Substitutions in a minibinder against a Streptomyces NIPSNAP protein

The target is a NIPSNAP protein from Streptomyces, possibly a single domain of it.

Target sequence: MYLVHAHFRAHVPMAVPSAQFAELVLAQVRASGGVEHASAHFPLPRAPVIGFWLSAGTLREAETRARNLCERALETIDELSGWTLLRAEAPLLAPTALGRLGLPESAEPEHDDESPE

Starting binder sequence: MTLEEFLSKTSPEQRESFYIQLEFAKDLGKIVDWETIEKILIKGRPYQGNLTDEEFEFLINYYKREIEKQ

A model of the two together, with the target as the first chain:
């Protein structure tokens, strides 16, 4: 189980207010399997954060799942037009985020084969 | 260690994350016991920056106290 914070920003003046944004996103992500808990936080008026408690084998998997859930919500819910996902990361990972250090690029192989990194 | 001492070592971004994680833990504490929350925080510790054992123990105890107040 991992905690992930998904950070959002409204990039147009006509985007719905942050409270409505959060309500709509939470309703959709809470319906998803593997989300044990989700909540909204408002550190800044136009920069809400959705917190996730997720089942995953690794932090990277948890972060990818949180990103996918948030992106699907943005794609599916028309009222969320004008909102973007900035990042989905474990909490307290600002500048020293180990995920960023330990995984300088995607796990997707760029190599032709099973080349070791 | 005091809260002021702990926060004096953090960036603005780390302080934001600290309080968001606390808010999340308080919400979660309404539906699960502290032992569950503690396990989540321990599992996340390697990914939360360069916290010393003392700093992490402070975080755990501070969150526990704040959850118990509600």
């Amino acid at each position: 189980m991992y905690l992930v914070h998904a950070h959002f920003r409204a990039h147009v003046p006509m985007a719905v207010p942050s409270a409505q944004f959060a309500e709509l996103v939470l309703a959709q992500v809470r319906a998803s399997g593997g989300v044990e808990h989700a909540s909204a936080h408002f550190p800044l008026p136009r920069a809400p954060v959705i917190g996730f408690w997720l089942s995953a084998g690794t932090l990277r998997e948890a972060e990818t799942r949180a990103r996918n859930l948030c992106e699907r919500a943005l794609e599916t819910i028309d009222e969320l037009s004008g909102w973007t996902l900035l990042r989905a990361e474990a909490p307290l990972l600002a500048p020293t985020a180990l995920g960023r250090l330990g995984l300088p690029e995607s796990a997707e192989p760029e190599h032709d084969d099973e080349s070791p990194e | 260690m005091t809260l002021e001492e702990f926060l004096s070592k953090t960036s603005p971004e780390q302080r934001e994350s600290f309080y968001i994680q606390l808010e999340f833990a308080k919400d979660l504490g309404k539906i699960v016991d502290w032992e569950t929350i503690e396990k989540i925080l321990i599992k996340g510790r390697p990914y939360q920056g360069n916290l010393t054992d003392e700093e992490f123990e402070f975080l755990i105890n501070y969150y526990k106290r704040e959850i118990e107040k509600q």

Every structure and binding outcome described here comes from computational prediction rather than measurement.

How does K43R+G44H, in helix 3 of the binder, compare with the starting design?

Result: This candidate is predicted to bind better and becomes the parent, the best design so far, from which the next candidate is made. G44 has no steady target contact, whereas H44 packs against target Y2 and L3 and hydrogen bonds to the L3 backbone. K43 rests on target Y2, while R43 only grazes target M1. The histidine looks the likelier source of the gain, but the two substitutions are not separated here.

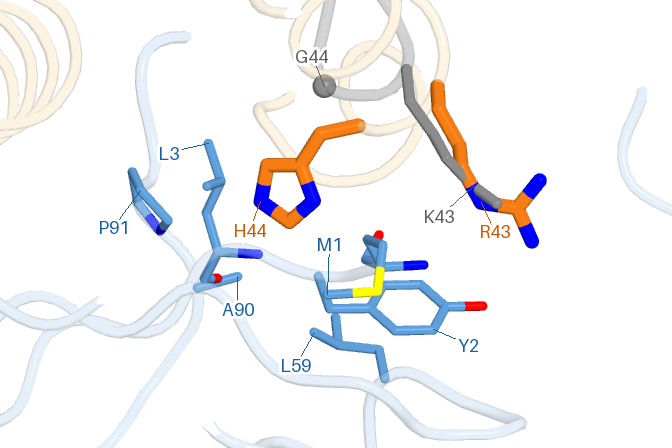
K43R+G44H near target M1, Y2 and L3, with old side chains in gray, new ones in orange and target residues in blue. The close-ups each come from a single predicted structure, whose polar contacts are dashed; the description keeps to bonds found in a majority of the models.

What does F24Y, which adds a hydroxyl to an aromatic ring in helix 2, do to the parent?

Result: The candidate is predicted to bind worse, so F24 stays. In the parent, its ring lies against target L3, H37, G51, F52 and W53. The tyrosine version cannot be placed on the target with confidence. This largely nonpolar site may offer the hydroxyl neither room nor a hydrogen-bonding partner.

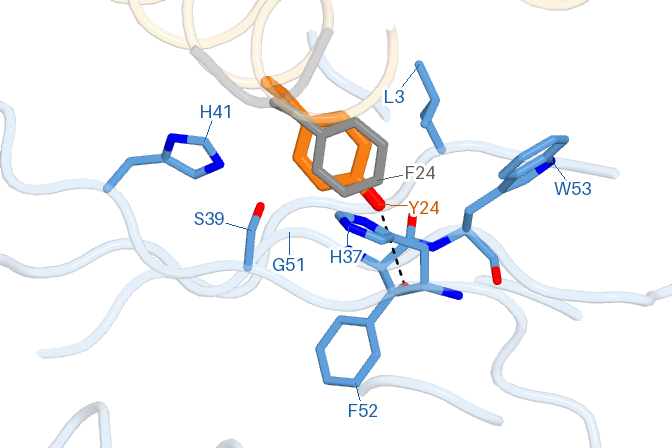
F24Y among target L3, H37, G51, F52 and W53.

How does S17Y fare, exchanging a small helix 2 side chain for a large one?

Result: With tyrosine here, the design is predicted to bind worse, and the parent stands. S17 sits against P91 in a target loop, and no reliable arrangement emerges for Y17. A reasonable inference is that the helix passes too close to that loop to accommodate a ring.

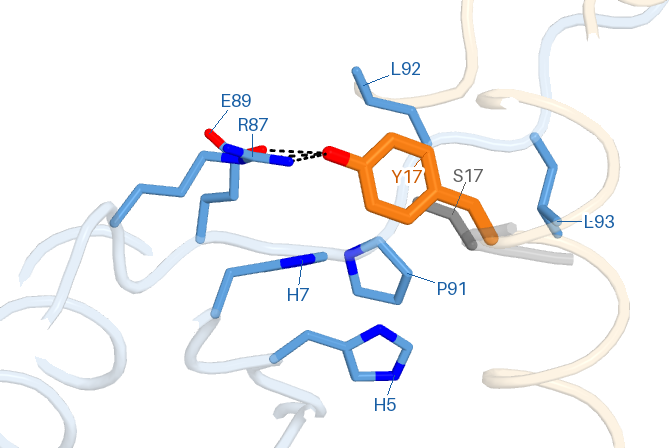
S17Y with target R87, E89, P91, L92 and L93.

What follows from E23S, which shortens a helix 2 side chain and removes its charge?

Result: The candidate is predicted to bind worse and is set aside. E23 hydrogen bonds to H41 on a target strand, while the serine variant has no dependable modelled position. Serine is probably too short to reach the histidine, although the loss of glutamate's charge or its preference for helices could also matter.

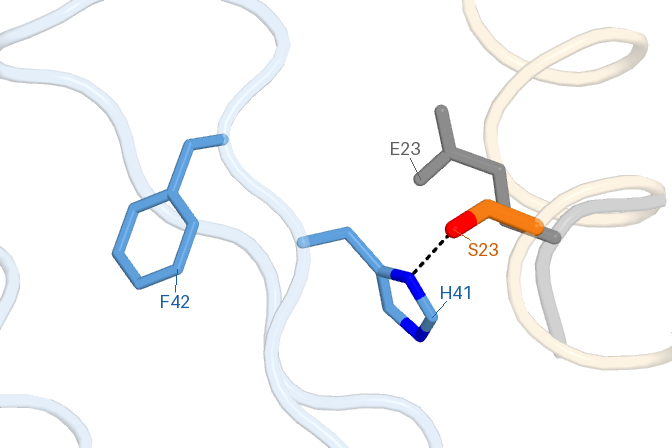
E23S beside target H41 and F42.

How does I20L, a swap between isomers in helix 2, compare with the parent?

Result: The leucine version is predicted to bind better and is carried forward. I20 touches target H5, H41, P43 and V49, of which L20 keeps only P43 and V49. Meanwhile binder F24 gains target H5, A40 and H41 and gives up H37 and F52. Moving the side-chain branch away from the backbone may let the neighboring ring settle more favorably. Binder E23 also loses its hydrogen bond to target H41, so that bond appears dispensable in this setting.

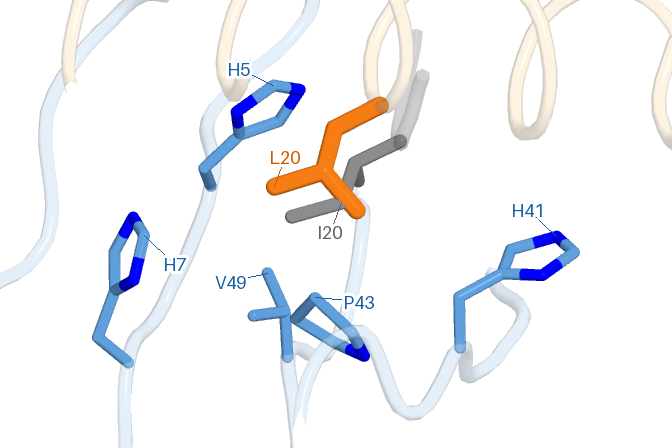
I20L among target H5, H41, P43 and V49.

What is the effect of G49P, in the binder loop after helix 3?

Result: This candidate is predicted to bind better, making it the new parent. G49 brushes target L92 and A94, while P49 has no lasting target contact. Elsewhere, binder Q14 gains packing with target A94, and binder S17 packs against target L92 and hydrogen bonds to its backbone. Binder Q48 loses its backbone hydrogen bonds to target L93 and A94. Proline may help indirectly by stiffening the loop, but this exchange of contacts does not settle the cause.

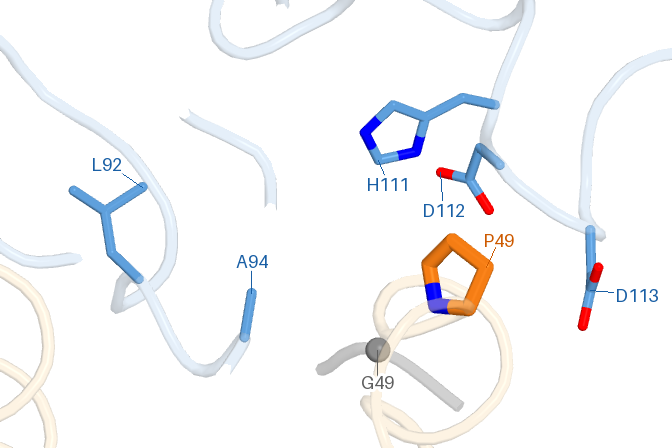
G49P with target L92 and A94.

How does the design respond to I40E, which puts an acidic side chain into helix 3?

Result: It is predicted to bind far worse, and I40 is retained. Both side chains pack against target M1 and W53, and glutamate even adds a hydrogen bond to the M1 backbone. However, binder Q21, A25 and D27 lose their contacts with target L3, W53 and S39, respectively, while binder L20 gains target H41. The cost of holding a charge against nonpolar groups probably outweighs the added bond.

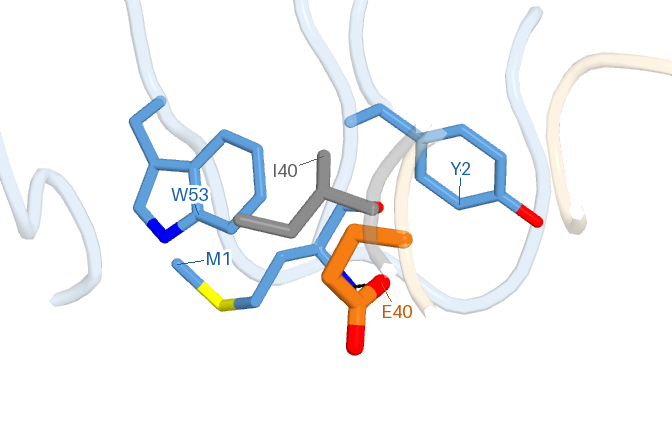
I40E beside target M1, Y2 and W53.

What happens with F18S, which trades an aromatic residue in helix 2 for a small polar one?

Result: The serine candidate is predicted to bind far worse, leaving the parent in place. F18 lies against L93 in a target loop, and without the ring the prediction finds no convincing way to dock the binder. F18 probably provides a nonpolar surface for that leucine and may also support the binder's own fold.

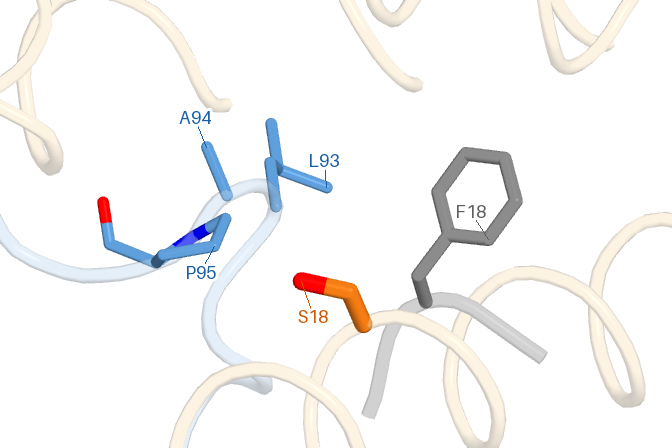
F18S next to target L93, A94 and P95.

Where does P49H, in the loop between helices 3 and 4, leave the design?

Result: The candidate is predicted to bind about as well as the parent, which keeps P49. Neither residue makes a steady contact with the target. Since histidine does as well as proline, the earlier gain may owe more to replacing a very flexible glycine than to anything unique about proline.

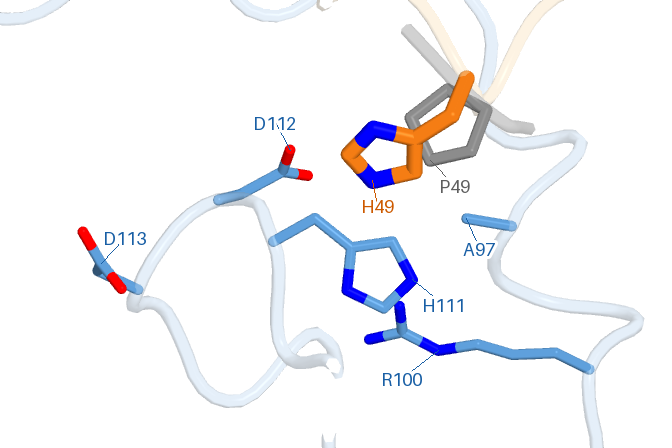
P49H with target A97, R100 and H111.

How does F6W+F24V fare, with a larger ring in helix 1 and a smaller side chain in helix 2?

Result: This design is predicted to bind far worse, and neither substitution is kept. F6 has no regular target partner, while W6 reaches target L101. F24 contacts target L3, H5, A40, H41, V49, I50, G51 and W53, but V24 meets only H5, H41, P43 and V49. The binder shifts, with its Q14 and S17 losing target A94 and L92, and its L28, I40 and L41 gaining target H41, L3 and L93, respectively. An underfilled F24 site is a plausible cause, though W6 may contribute.

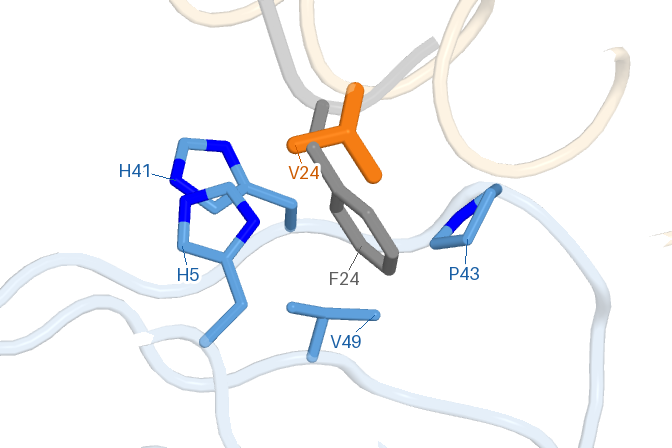
F24V near target H5, H41, P43 and V49, with the old binder laid onto the new pose.

What does I40W, which brings a bulky ring system into helix 3, do to the design?

Result: With tryptophan here, it is predicted to bind far worse, so the parent is unchanged. I40 rests on target M1 and W53, whereas W40 lies against target Y2 and L3 in a displaced pose. Binder Q14, S17 and F24 lose their packing with target A94, L92 and V49, respectively. Taken with I40E, this suggests that the position needs a side chain both nonpolar and moderate in size.

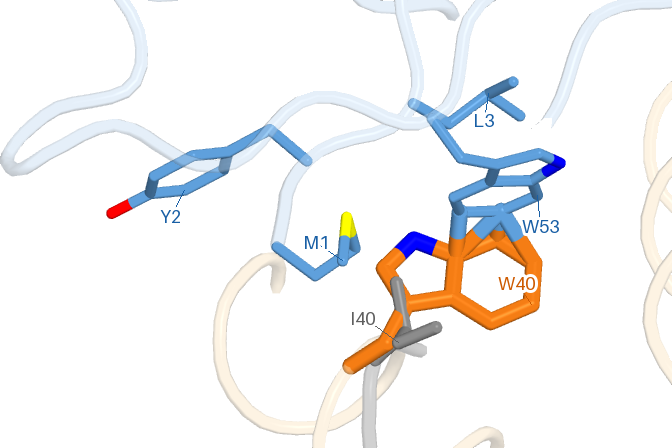
I40W among target M1, Y2, L3 and W53.

How does L59W, in helix 4 of the binder, compare with the parent?

Result: The candidate is predicted to bind far worse and is dropped. Binder L59 touches target L93, and W59 reaches both L93 and A94. The binder moves, however, so that its F24 and A25 lose target W53 while its L20 picks up target H5 and H41. The extra bulk seems to pry helix 2 away from W53, at a cost that the added contacts do not repay.

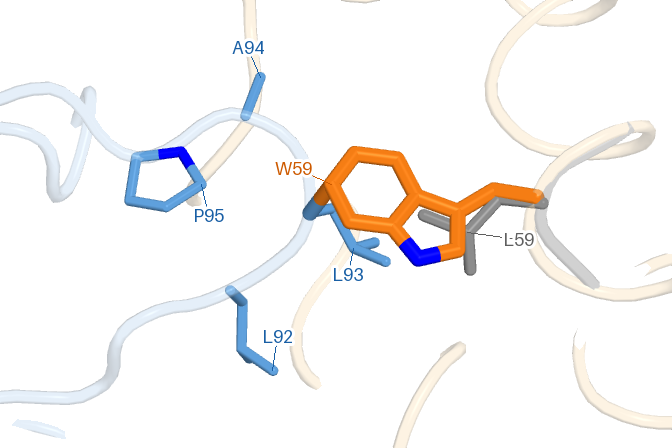
L59W near target L92, L93, A94 and P95, with the old binder superimposed on the new pose.

What comes of H44M, which places a flexible nonpolar side chain in helix 3?

Result: The methionine version is predicted to bind better and takes over as parent. M44 keeps the packing against target Y2 and L3 and adds P91, but gives up histidine's hydrogen bond to the L3 backbone. Binder Q14 and L51 lose contact with target A94 and L93, and binder S17 loses its hydrogen bond to target L92. A better nonpolar fit at position 44 apparently outweighs these losses.

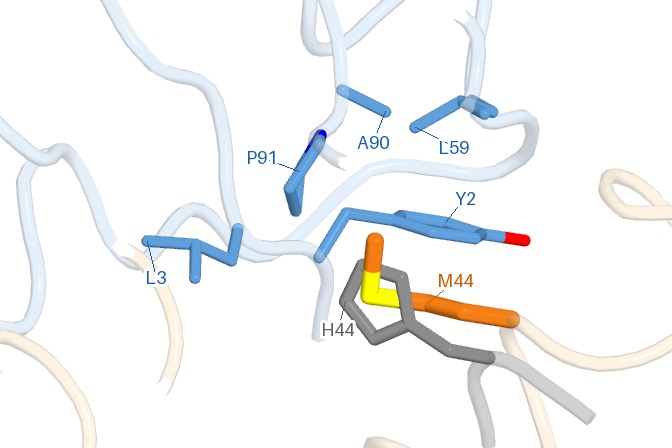
H44M among target Y2, L3, L59 and P91.

How does R43K+M44H, at adjacent positions in helix 3, compare with this parent?

Result: It is predicted to bind worse, so R43 and M44 remain. Arginine and lysine both lie against target Y2. H44 keeps target Y2 and L3, regains the hydrogen bond to the L3 backbone and touches L92 in place of P91, while binder L51 recovers target L93. Because H44M alone is favorable, losing methionine is the likely explanation, and the effect of lysine is unresolved.

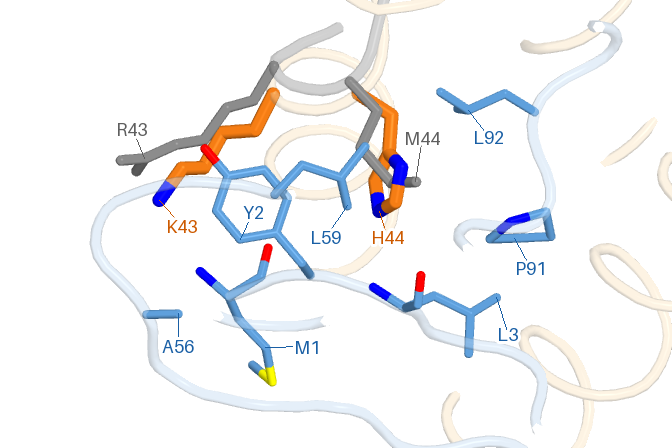
R43K+M44H with target Y2, L3, P91 and L92.

What is the outcome of F24Y+A25G, a pair of substitutions in helix 2?

Result: The candidate is predicted to bind far worse, and the parent stands. F24 nestles among target strand residues including L3, H5, H41, V49 and W53, and binder A25 also touches that tryptophan. The altered binder's placement is too uncertain for contacts to be assigned. Tyrosine alone is unfavorable in an earlier parent, and glycine may compound the problem by removing a methyl group and loosening the helix.

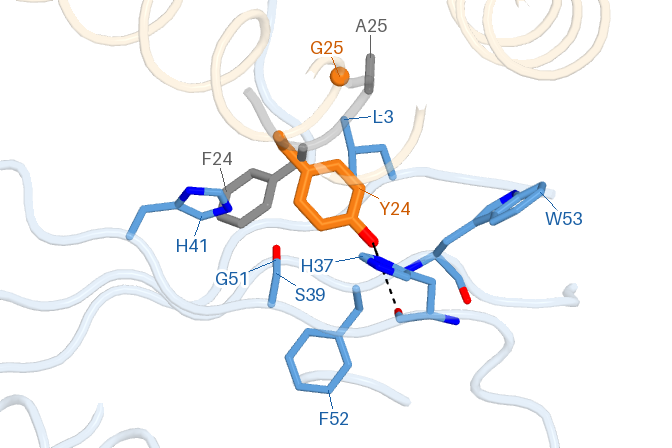
F24Y+A25G near target L3, S39, H41, G51 and W53.

How does E16I fare, replacing a charged helix 2 residue with a branched nonpolar one?

Result: The design is predicted to bind far worse with isoleucine, so E16 is kept. E16 only skims target P43 and R87, whereas I16 packs against P43 and the binder changes position. Binder S17, Q21 and F24 lose target P91, L3 and H5, respectively. In exchange, binder Q14 meets target P95, and binder L20 and E23 engage target H41. The new nonpolar contact may draw helix 2 out of a more favorable seat.

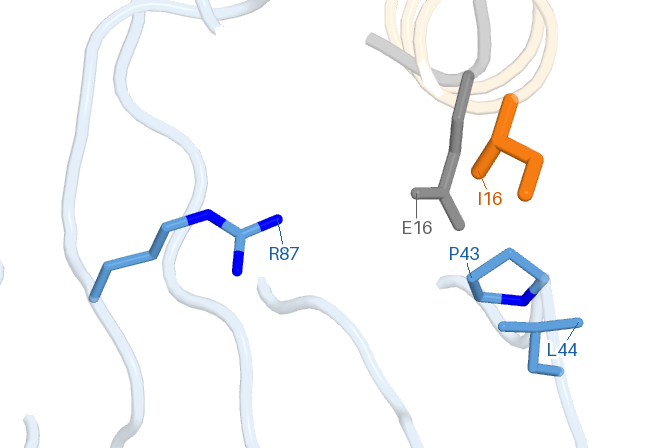
E16I beside target P43, L44 and R87.

What does T10L+R43K do, changing the loop after helix 1 along with a basic residue in helix 3?

Result: This candidate is predicted to bind better, and both substitutions are kept. T10 has no steady target contact, and L10 makes only a glancing one with target L93. K43 rests on target Y2 just as R43 does. These small differences do not explain the gain, and neither substitution can be credited alone.

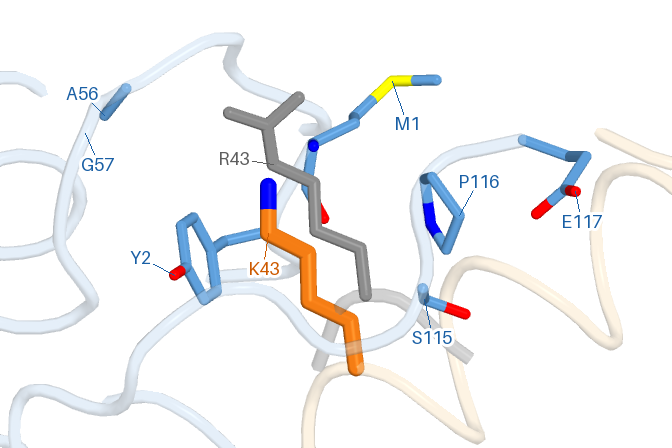
R43K with target M1, Y2 and A56.

That candidate is the best of the series and is predicted to bind far better than the starting design, with a confidently modelled interface. It differs from the start by T10L+I20L+G44M+G49P, position 43 having returned to lysine.

Final binder sequence: MTLEEFLSKLSPEQRESFYLQLEFAKDLGKIVDWETIEKILIKMRPYQPNLTDEEFEFLINYYKREIEKQ

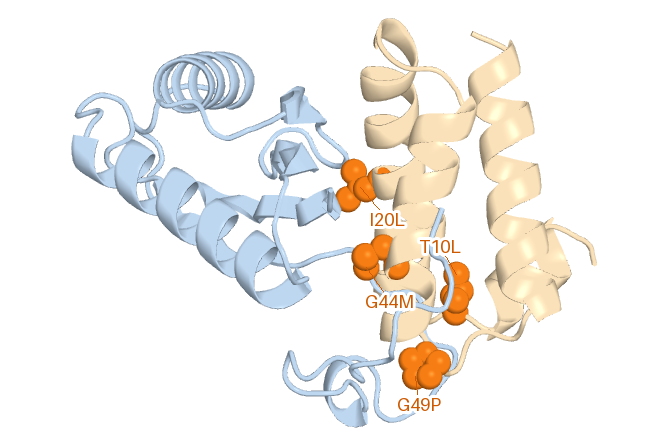
The whole final complex, with the target in pale blue, the binder in pale orange and side chains that differ from the start as orange spheres.

The predictions favor a binder that lays helix 2 across the target's strands, with phenylalanine at position 24 reaching target L3, H5, H41, V49 and W53. Leucine is preferred to isoleucine nearby at 20, and glutamate to the alternatives tried at 16 and 23. In the final model, binder A25 and L28 cover target W53, and binder D27 hydrogen bonds to target S39 and H41, though none of these is varied alone.

Helix 3 meets the target's N-terminal residues and does best with medium-sized nonpolar side chains, isoleucine at 40 and methionine at 44. Either lysine or arginine at 43 can rest on target Y2. Facing the target loop from P91 to P95, the favored binder residues are a small serine at 17, phenylalanine at 18 and leucine at 59. Proline and histidine serve about equally at binder position 49.

The predictions argue against a hydroxyl on the ring at 24, large aromatics at 17, 40 or 59, a negative charge at 40 and a small polar residue at 18. An extra local contact or hydrogen bond is no guarantee of improvement, since several candidates that gain one while disturbing the packing of helix 2 are predicted to bind far worse.